# Shaping a nanobody against a DUF2784 domain-containing protein

Target, a DUF2784 domain-containing protein: MTICMMPVNAQLILADWFFVVFHSSLILFNLFGWIWKKTRKAHLITISLTLLSWGFLGIWYGWGYCPLTDWHWQVLEKLGKTDLPNSYISYLLDRVLGWQPGEKWVDAGTLVLTLWAFGMSVWMNWKKTPK

Starting nanobody: QVQLVESGGGVVQAGGSLRLSCAASGSIFAIRAMAWYRQAPGNVRRLVAAIYFRTNYTNYEDSVRGRFTISRDNAENTVSLQMNSLKPEDTAIYYCNVRLYGRFFSDDDDSWGQGTQVTVSS

Predicted complex (target, then binder):
């Protein structure tokens, strides 16, 4: 009645924190990664994959689908946390800051900022670079 | 979009059983969870049971735990609620609900059934 009953819950708790850190880092990178020359190509790749996931995978899984969100939700479901918002950004704002803006407000901001970051990434990667 | 068709409601004596069914059609690959809610007169809808499709996690309201069983039939994309040991306080309109993955502007993705009346007489 000791060590065998703890490892599964501990694994799920560790996975939960992994997704919070990793997914938040990707969100910040998608927002700002176009700024630095060293990361601009990687940014265009990651933001393009984000938009493709929302659109192309969205045909099958629902518009705005993100595999990382899906995987994190599955971990949280196994931990018994089922009262989850539709938007991962809403989840992070509530979990980290305690702020609960309307879901439609969050969705609009997410889409606008992501499209803006994509446009900046295309522009900054299209510019002629010095030799 | 997912369309829902509910069936199986009716009138039953206390201690009896009913089985509710909800069949889903349309964008069925997008289904994250299906659930049963109930609404008694003058009250808000409350979750009764939910099943999550990727994890097979089930969640029940405390008052129905051990009496109700939610299950999924993949062949028909049908979720069933087996209700045993029914009590008069279980009397309500039961609604099927589907929750989809990753949705922008989610109003269209929270599809509800029309509701089916369950009445438990004493």
């Amino acid at each position: 009645m000791t060590i065998c009953m703890m490892p599964v819950n501990a694994q799920l708790i560790l996975a939960d924190w992994f997704f919070v850190v990793f997914h938040s880092s990707l969100i910040l990178f998608n927002l700002f990664g176009w700024i630095w020359k060293k990361t601009r190509k990687a940014h265009l790749i990651t933001i393009s994959l984000t938009l493709l996931s929302w659109g192309f995978l969205g045909i099958w899984y629902g518009w705005g689908y993100c595999p990382l969100t899906d995987w994190h939700w599955q971990v949280l479901e196994k931990l018994g946390k089922t009262d989850l918002p539709n938007s991962y950004i809403s989840y992070l704002l509530d979990r980290v800051l305690g702020w609960q803006p309307g879901e439609k407000w969050v969705d609009a901001g997410t889409l606008v900022l992501t499209l803006w970051a994509f446009g900046m990434s295309v522009w900054m990667n299209w510019k002629k670079t010095p030799k | 979009q997912v369309q829902l068709v509910e069936s199986g409601g009716g009138v039953v004596q206390a201690g009896g059983s009913l089985r509710l069914s909800c069949a889903a059609s349309g964008s069925i690959f997008a289904i994250r969870a299906m659930a049963w809610y109930r609404q008694a007169p003058g009250n808000v809808r409350r979750l009764v049971a939910a099943i999550y499709f990727r994890t097979n996690y089930t969640n029940y309201e405390d008052s129905v735990r051990g009496r109700f069983t939610i299950s999924r039939d993949n062949a028909e994309n049908t979720v069933s609620l087996q209700m045993n040991s029914l009590k008069p306080e279980d009397t309500a309109i039961y609604y099927c609900n589907v929750r989809l993955y990753g949705r922008f502007f989610s109003d269209d993705d929270d599809s509800w059934g029309q509701g089916t009346q369950v009445t438990v007489s004493s």

The target site combines an aromatic stretch (Trp60 to Tyr65), a helix bearing Asp70 and Glu77, a loop from Thr82 to Asn86, and a helix carrying Asp107 and Leu111. Numbering runs sequentially along each chain, without an antibody scheme. All structures and binding effects here are computed, and none has been checked by experiment.

Each variant edits the binder's baseline, the best design so far.

## CDR3 and the aromatic stretch

What happens with p.Tyr52Phe, p.Tyr101Glu, p.Phe105Lys and p.Asp107Pro together? Binder Tyr52 touches target Glu77 and Thr82, and Tyr101 meets target Tyr61, Tyr65 and Asp70. Binder Phe105 lies against target Lys104, Asp107 and Ala108, while the binder's own Asp107 has no stable partner.

Prediction: The variant is expected to be a weaker binder. No reliable pose emerges, so any explanation is tentative, but the new charges may repel target Asp70 and Lys104.

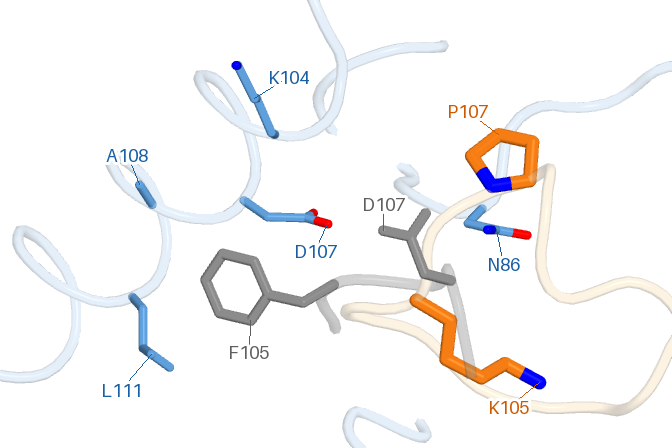
Edits p.Phe105Lys and p.Asp107Pro near target Lys104, Asp107 and Leu111, with old side chains gray, new ones orange and target residues blue. The close-ups each come from a single predicted structure, whose polar contacts are dashed; some don't hold up in repeat predictions, and the text doesn't count them.

How does p.Tyr101Leu fare, replacing the ring beside target Tyr61, Tyr65 and Asp70?

Prediction: It is predicted to boost binding and becomes the baseline. Leucine keeps both tyrosine contacts and leaves Asp70, while binder Gly102 gains a backbone hydrogen bond with target Tyr61. A smaller hydrophobic group probably lets the loop settle closer.

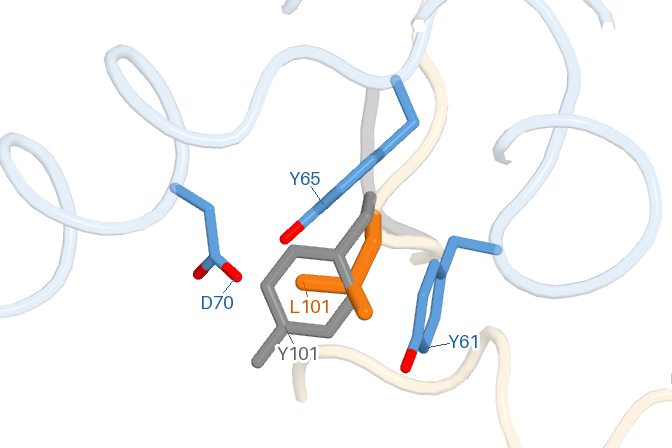
Edit p.Tyr101Leu with target Tyr61, Tyr65 and Asp70.

What about p.Phe29Leu with p.Gly102Ser? Binder Phe29 rests on target Tyr61, whose backbone bonds to Gly102.

Prediction: Affinity is expected to stay about the same, and the baseline stands. Both contacts fade and serine only grazes its surroundings, suggesting that neither is essential.

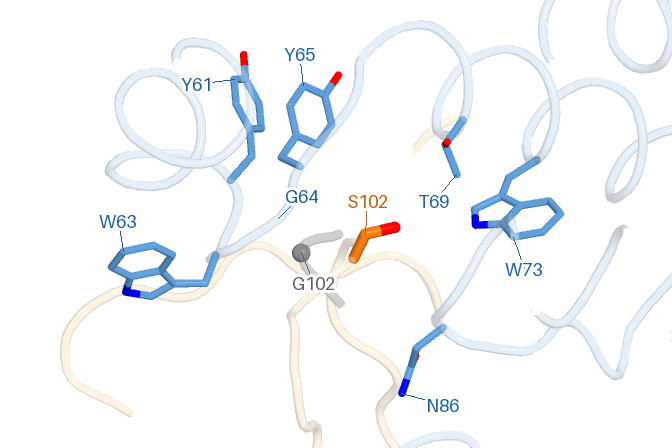
Edit p.Gly102Ser with target Tyr61, Trp63, Tyr65 and Asn86.

## Around target Glu77

Binder Arg32 leans on target Trp73 and forms a salt bridge with Glu77. What does p.Arg32Thr do?

Prediction: It is expected to reduce affinity. Threonine hardly reaches Glu77, and backbone bonds to target Tyr61 and Trp63 also disappear. Arginine's length and charge likely steady the pose.

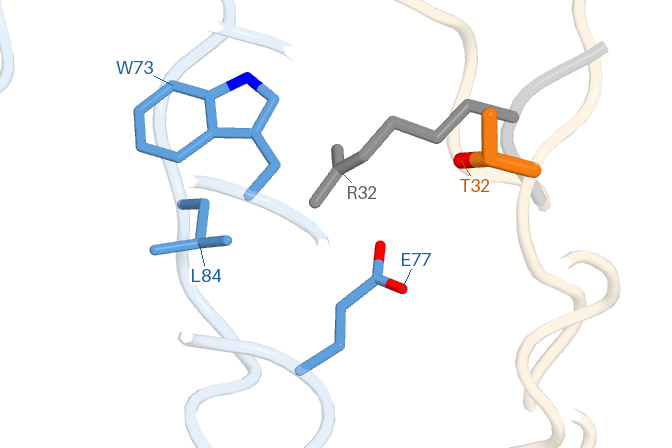
Edit p.Arg32Thr with target Trp73, Glu77 and Leu84.

And p.Tyr52Glu, where the binder's ring covers target Glu77 and Thr82?

Prediction: This edit is predicted to diminish binding. The Thr82 contact goes, and the new carboxylate sits near Glu77, where like charges probably repel.

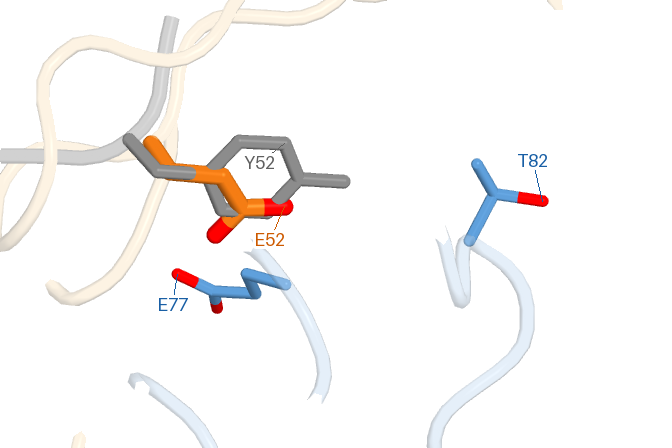
Edit p.Tyr52Glu with target Glu77 and Thr82.

## The middle of CDR3

What follows from p.Phe104Met and p.Ser106Thr? Binder Phe104 nestles against target Trp54, Trp63, Gly64 and Asp107, and Ser106 brushes target Asn86.

Prediction: The pair is expected to enhance affinity and is carried forward. Both positions keep their partners, and binder Arg103 gains hydrogen bonds to target Asn86. Flexible methionine may ease the loop's fit, though either edit could be responsible.

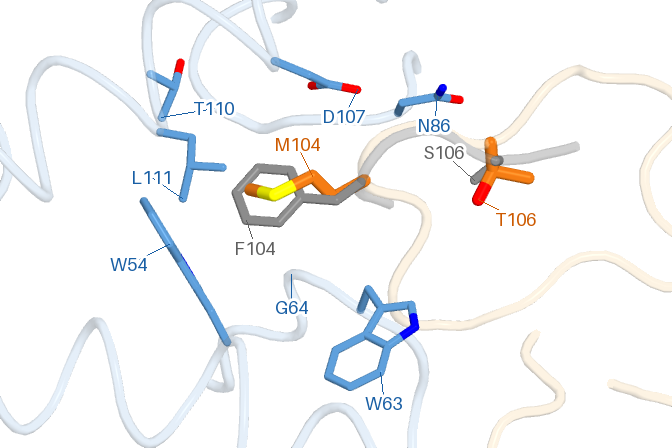
Edits p.Phe104Met and p.Ser106Thr with target Trp54, Trp63, Asn86 and Asp107.

How do p.Leu101Trp and p.Arg103Asn compare? Binder Leu101 touches target Tyr61 and Tyr65, while Arg103 bonds to target Asn86 and the Trp63 backbone.

Prediction: A much weaker binder is expected. Tryptophan additionally reaches target Asp70 and Trp73, but position 103 loses its Asn86 hydrogen bonds. That loss or crowding by tryptophan could outweigh the added contact.

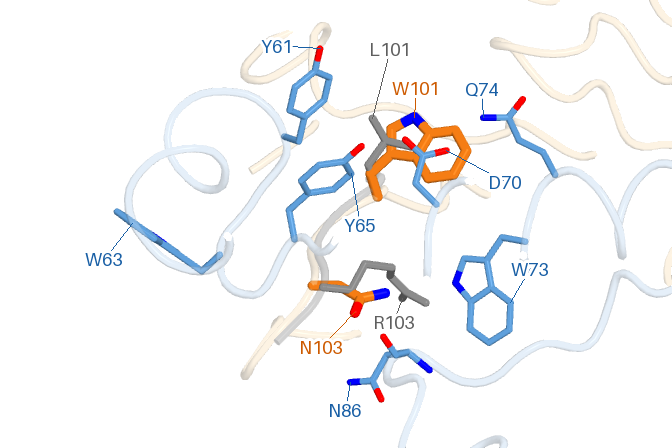
Edits p.Leu101Trp and p.Arg103Asn with target Tyr61, Tyr65, Trp73 and Asn86.

## CDR1, CDR2 and their CDR3 neighbors

What if p.Ala30Gly accompanies p.Arg54Thr? Binder Ala30 touches target Tyr61 and bonds to the Trp60 backbone. Binder Arg54 pairs with target Asp70 and lies along Gln74.

Prediction: These edits are predicted to diminish binding sharply. Glycine loses its hold, and threonine trades the salt bridge for a hydrogen bond to target Glu77, plausibly a poor exchange.

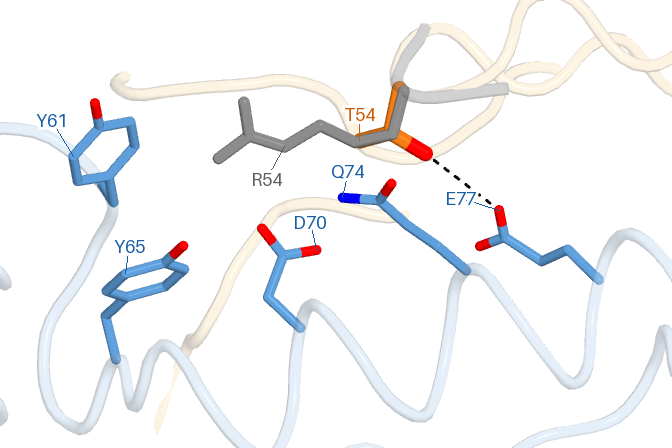
Edit p.Arg54Thr with target Asp70, Gln74 and Glu77.

What does p.Ala30Ser do at that same spot beside target Trp60 and Tyr61?

Prediction: Binding is predicted to change little, so the edit is not kept. Serine preserves both interactions, apparently being small enough to fit.

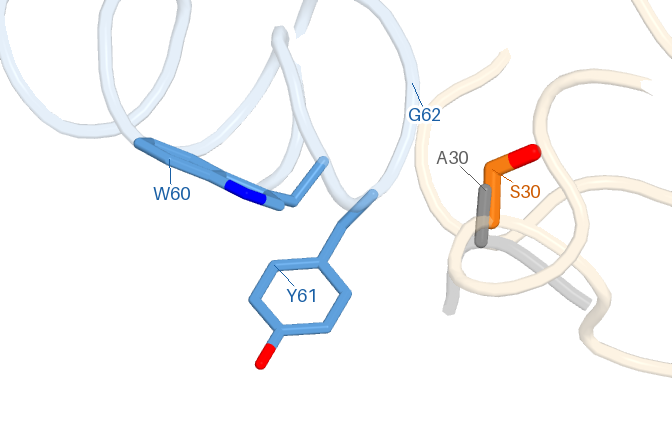
Edit p.Ala30Ser with target Trp60, Tyr61 and Gly62.

What comes of p.Arg32Tyr, p.Tyr52His, p.Arg103Met and p.Thr106Gly? Binder Arg32 and Tyr52 flank target Glu77, Arg103 bonds to target Asn86, and Thr106 skims it.

Prediction: The combination is expected to reduce affinity. Tyrosine and histidine both hydrogen-bond to Glu77, but the salt bridge is gone, and methionine leaves Asn86 for target Tyr65, Cys66, Thr69 and Asp70. Losing the arginines may be the cost.

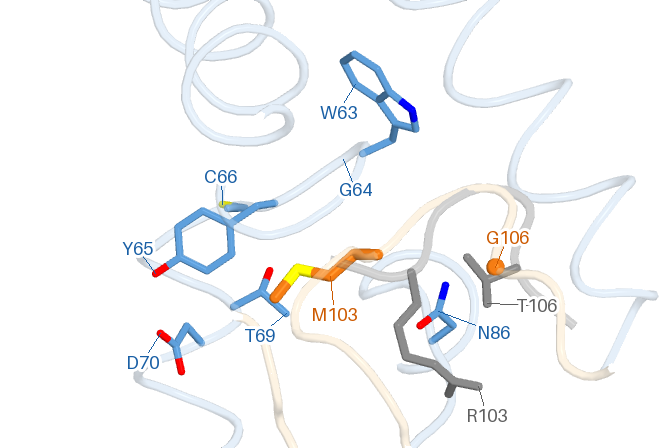
Edits p.Arg103Met and p.Thr106Gly with target Tyr65, Cys66, Asp70 and Asn86.

How about p.Phe29Leu, p.Ala30Ser, p.Tyr57Val and p.Asp107Phe? Binder Phe29 grazes target Trp60 and Tyr61, and Ala30 engages both. Binder Tyr57 covers target Gly80 and Thr82, while binder Asp107 now pairs with target Lys104.

Prediction: The variant is expected to be a stronger binder and becomes the baseline. The pose shifts: Leu29 meets target Trp60 and Tyr61, Ser30 meets Tyr61, Val57 meets Lys78, and Phe107 meets Leu111. New hydrophobic packing may help, but no edit can be credited alone.

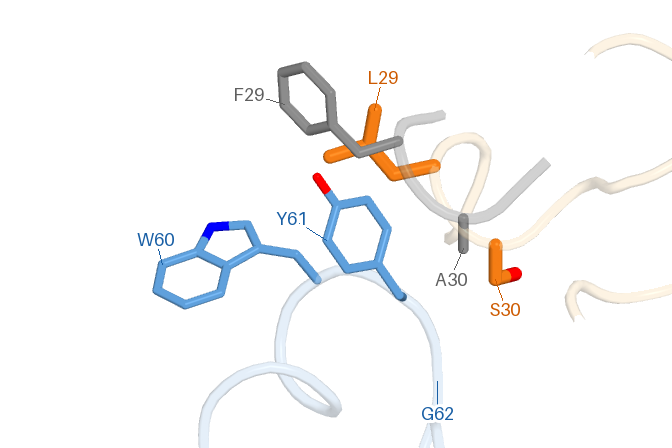
Edits p.Ala30Ser and p.Phe29Leu with target Trp60, Tyr61 and Gly62.

What happens with p.Leu29Val, p.Tyr52Leu, p.Arg54Tyr and p.Arg99Gly? Binder Leu29 touches target Trp60 and Tyr61, Tyr52 and Arg99 bond to the target's Thr82 backbone, and Arg54 pairs with target Asp70.

Prediction: They are expected to reduce affinity greatly. No dependable pose is found, perhaps because several polar anchors vanish together.

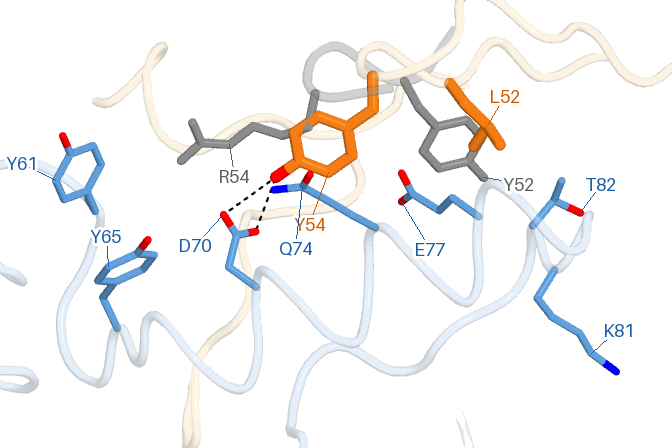
Edits p.Arg54Tyr and p.Tyr52Leu with target Asp70, Gln74, Glu77 and Thr82.

And p.Tyr52Leu, p.Arg54Ile, p.Leu100Met and p.Gly102Tyr? Binder Tyr52 and Arg54 hold target Thr82 and Asp70 respectively. Binder Leu100 brushes target Asn86, and Gly102 lies loosely among target Thr69, Asp70 and Trp73.

Prediction: This set is predicted to diminish binding severely, again without a trustworthy pose. Lost CDR2 bonds or a ring crowding glycine's space could explain it.

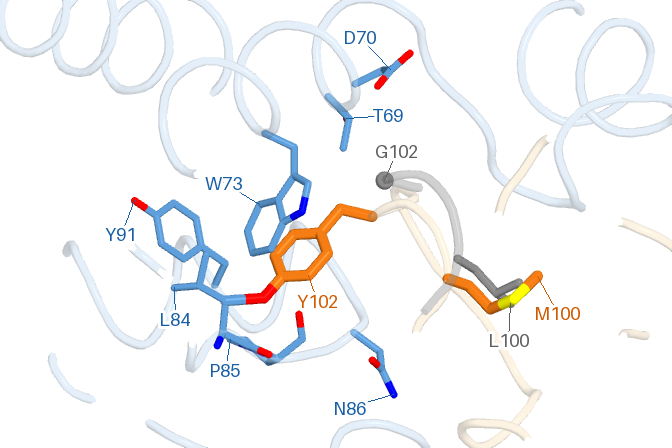
Edits p.Gly102Tyr and p.Leu100Met with target Thr69, Asp70, Trp73 and Asn86.

## The aromatic stretch and the Leu111 patch

What do p.Ser30Gly, p.Leu101Lys, p.Thr106Asp and p.Phe107Asp bring? Binder Ser30 and Leu101 touch target Tyr61, the Thr106 backbone bonds to target Asp107, and Phe107 rests on target Leu111.

Prediction: A weaker binder is expected. The pose moves, and although lysine still lies against target Tyr61 and Tyr65, the Asp107 bond and Phe107's Leu111 contact are lost. Charged groups may suit these partly hydrophobic surfaces poorly.

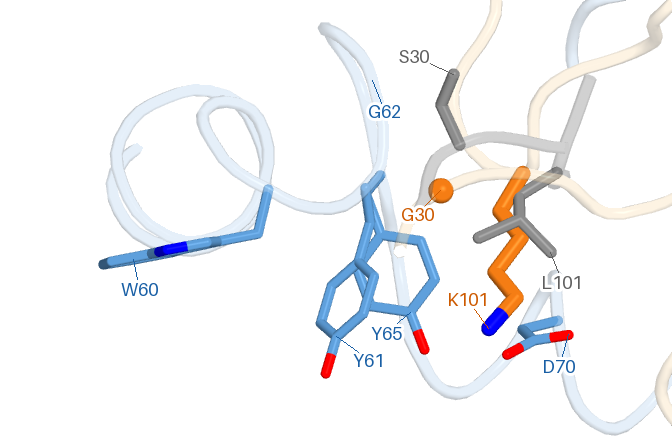
Edits p.Leu101Lys and p.Ser30Gly with target Trp60, Tyr61 and Tyr65.

Binder Phe105 now spans target Trp54, Trp63, Gly64, Asp107 and Leu111. What is the effect of p.Phe105Pro?

Prediction: It is predicted to diminish binding. Proline retains only Leu111, probably being too short to fill this aromatic pocket.

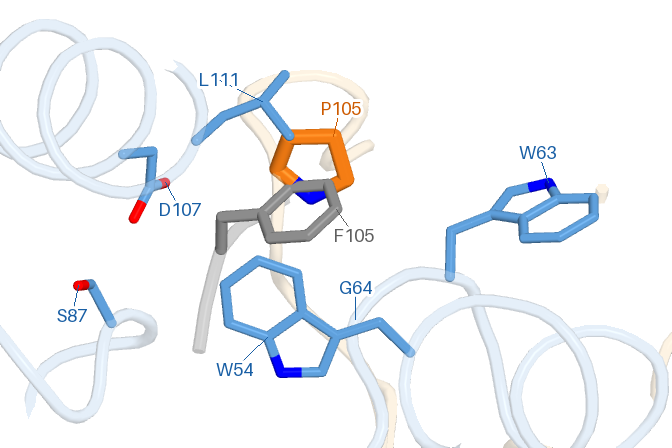
Edit p.Phe105Pro with target Trp54, Trp63 and Leu111.

How does p.Ser30Tyr fare, where the binder's serine touches target Tyr61?

Prediction: It is expected to reduce affinity substantially. Tyrosine reaches target Trp60, Tyr61 and Gly62, but binder Leu29 loses Tyr61. The bulky ring may disturb how CDR1 sits.

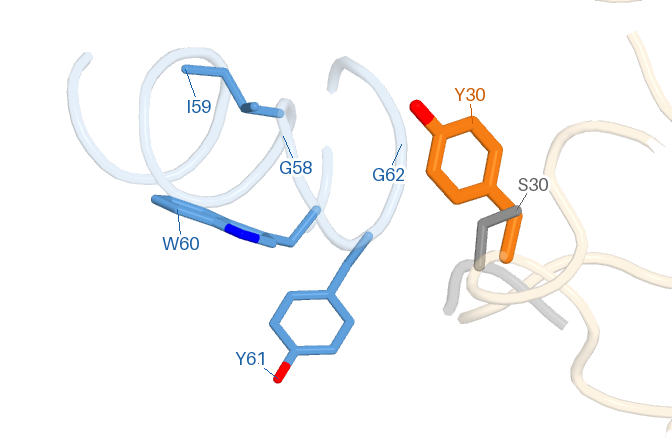
Edit p.Ser30Tyr with target Trp60, Tyr61 and Gly62.

What about p.Leu29Phe with p.Ala33Gly? Binder Leu29 sits against target Trp60 and Tyr61, while Ala33 has no lasting contact.

Prediction: Affinity is expected to remain similar, and the baseline stays. Phenylalanine only skims those rings and glycine stays clear of the target, suggesting that position 29 is fairly tolerant.

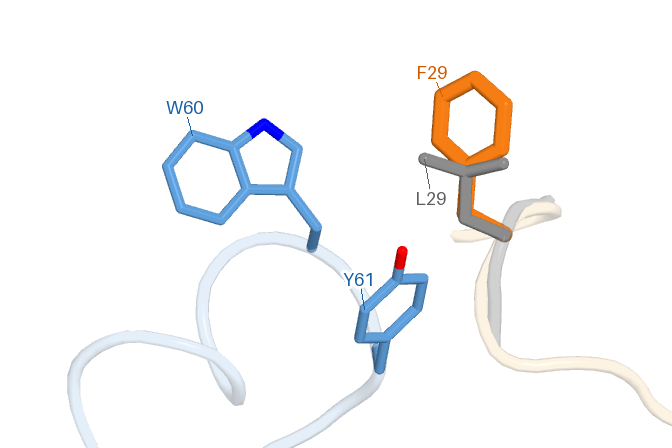
Edit p.Leu29Phe with target Trp60 and Tyr61.

What follows from p.Arg54Asn and p.Leu101Asn? Binder Arg54 engages target Asp70 and Gln74, and Leu101 meets target Tyr61 and Tyr65.

Prediction: The variant is expected to be a far weaker binder. Asn54 keeps only Gln74, while Asn101 touches Tyr65 and bonds to the Tyr61 backbone. That bond seemingly cannot replace a salt bridge and hydrophobic packing.

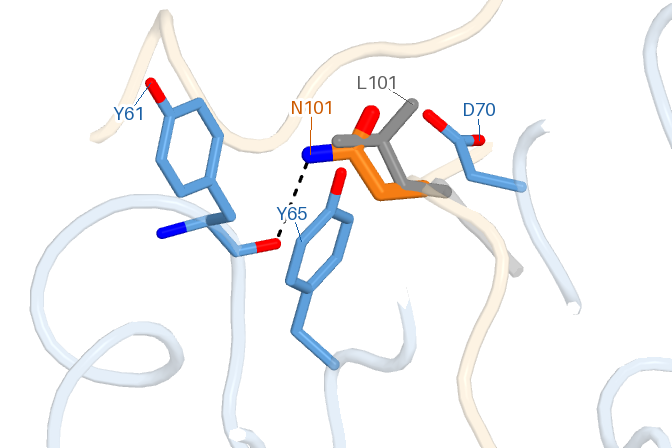
Edit p.Leu101Asn with target Tyr61, Tyr65 and Asp70.

## What the target wants

The best design overall carries p.Phe29Leu, p.Ala30Ser, p.Tyr57Val, p.Tyr101Leu, p.Phe104Met, p.Ser106Thr and p.Asp107Phe. It is predicted to bind far more strongly than the starting nanobody, with moderate confidence in the modeled interface.

Its sequence: QVQLVESGGGVVQAGGSLRLSCAASGSILSIRAMAWYRQAPGNVRRLVAAIYFRTNVTNYEDSVRGRFTISRDNAENTVSLQMNSLKPEDTAIYYCNVRLLGRMFTFDDDSWGQGTQVTVSS

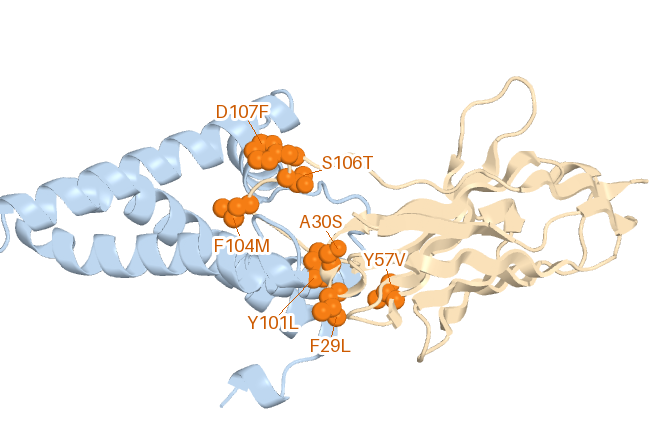
The final complex, with the target pale blue, the binder pale orange and side chains that differ from the start as orange spheres.

Along the target's acidic helix, the predictions favor binder Arg32 and Tyr52 at Glu77, and Arg54 at Asp70. Every variant replacing Arg54 is predicted to bind far more weakly, although each also carries other edits.

In CDR3, they favor compact, hydrophobic Leu101 against target Tyr61 and Tyr65, and a large ring at 105 beside target Trp54 and Trp63. With less certainty, since these come from combined edits, they favor Arg103 near target Asn86, Met104 against target Ile27, Trp54 and Tyr88, and Phe107 on target Leu111.

In CDR1, position 29 accepts leucine or phenylalanine, while position 30 suits alanine or serine. The predictions argue against bulk at 30, negative charge beside target Glu77, and trading salt bridges for neutral contacts.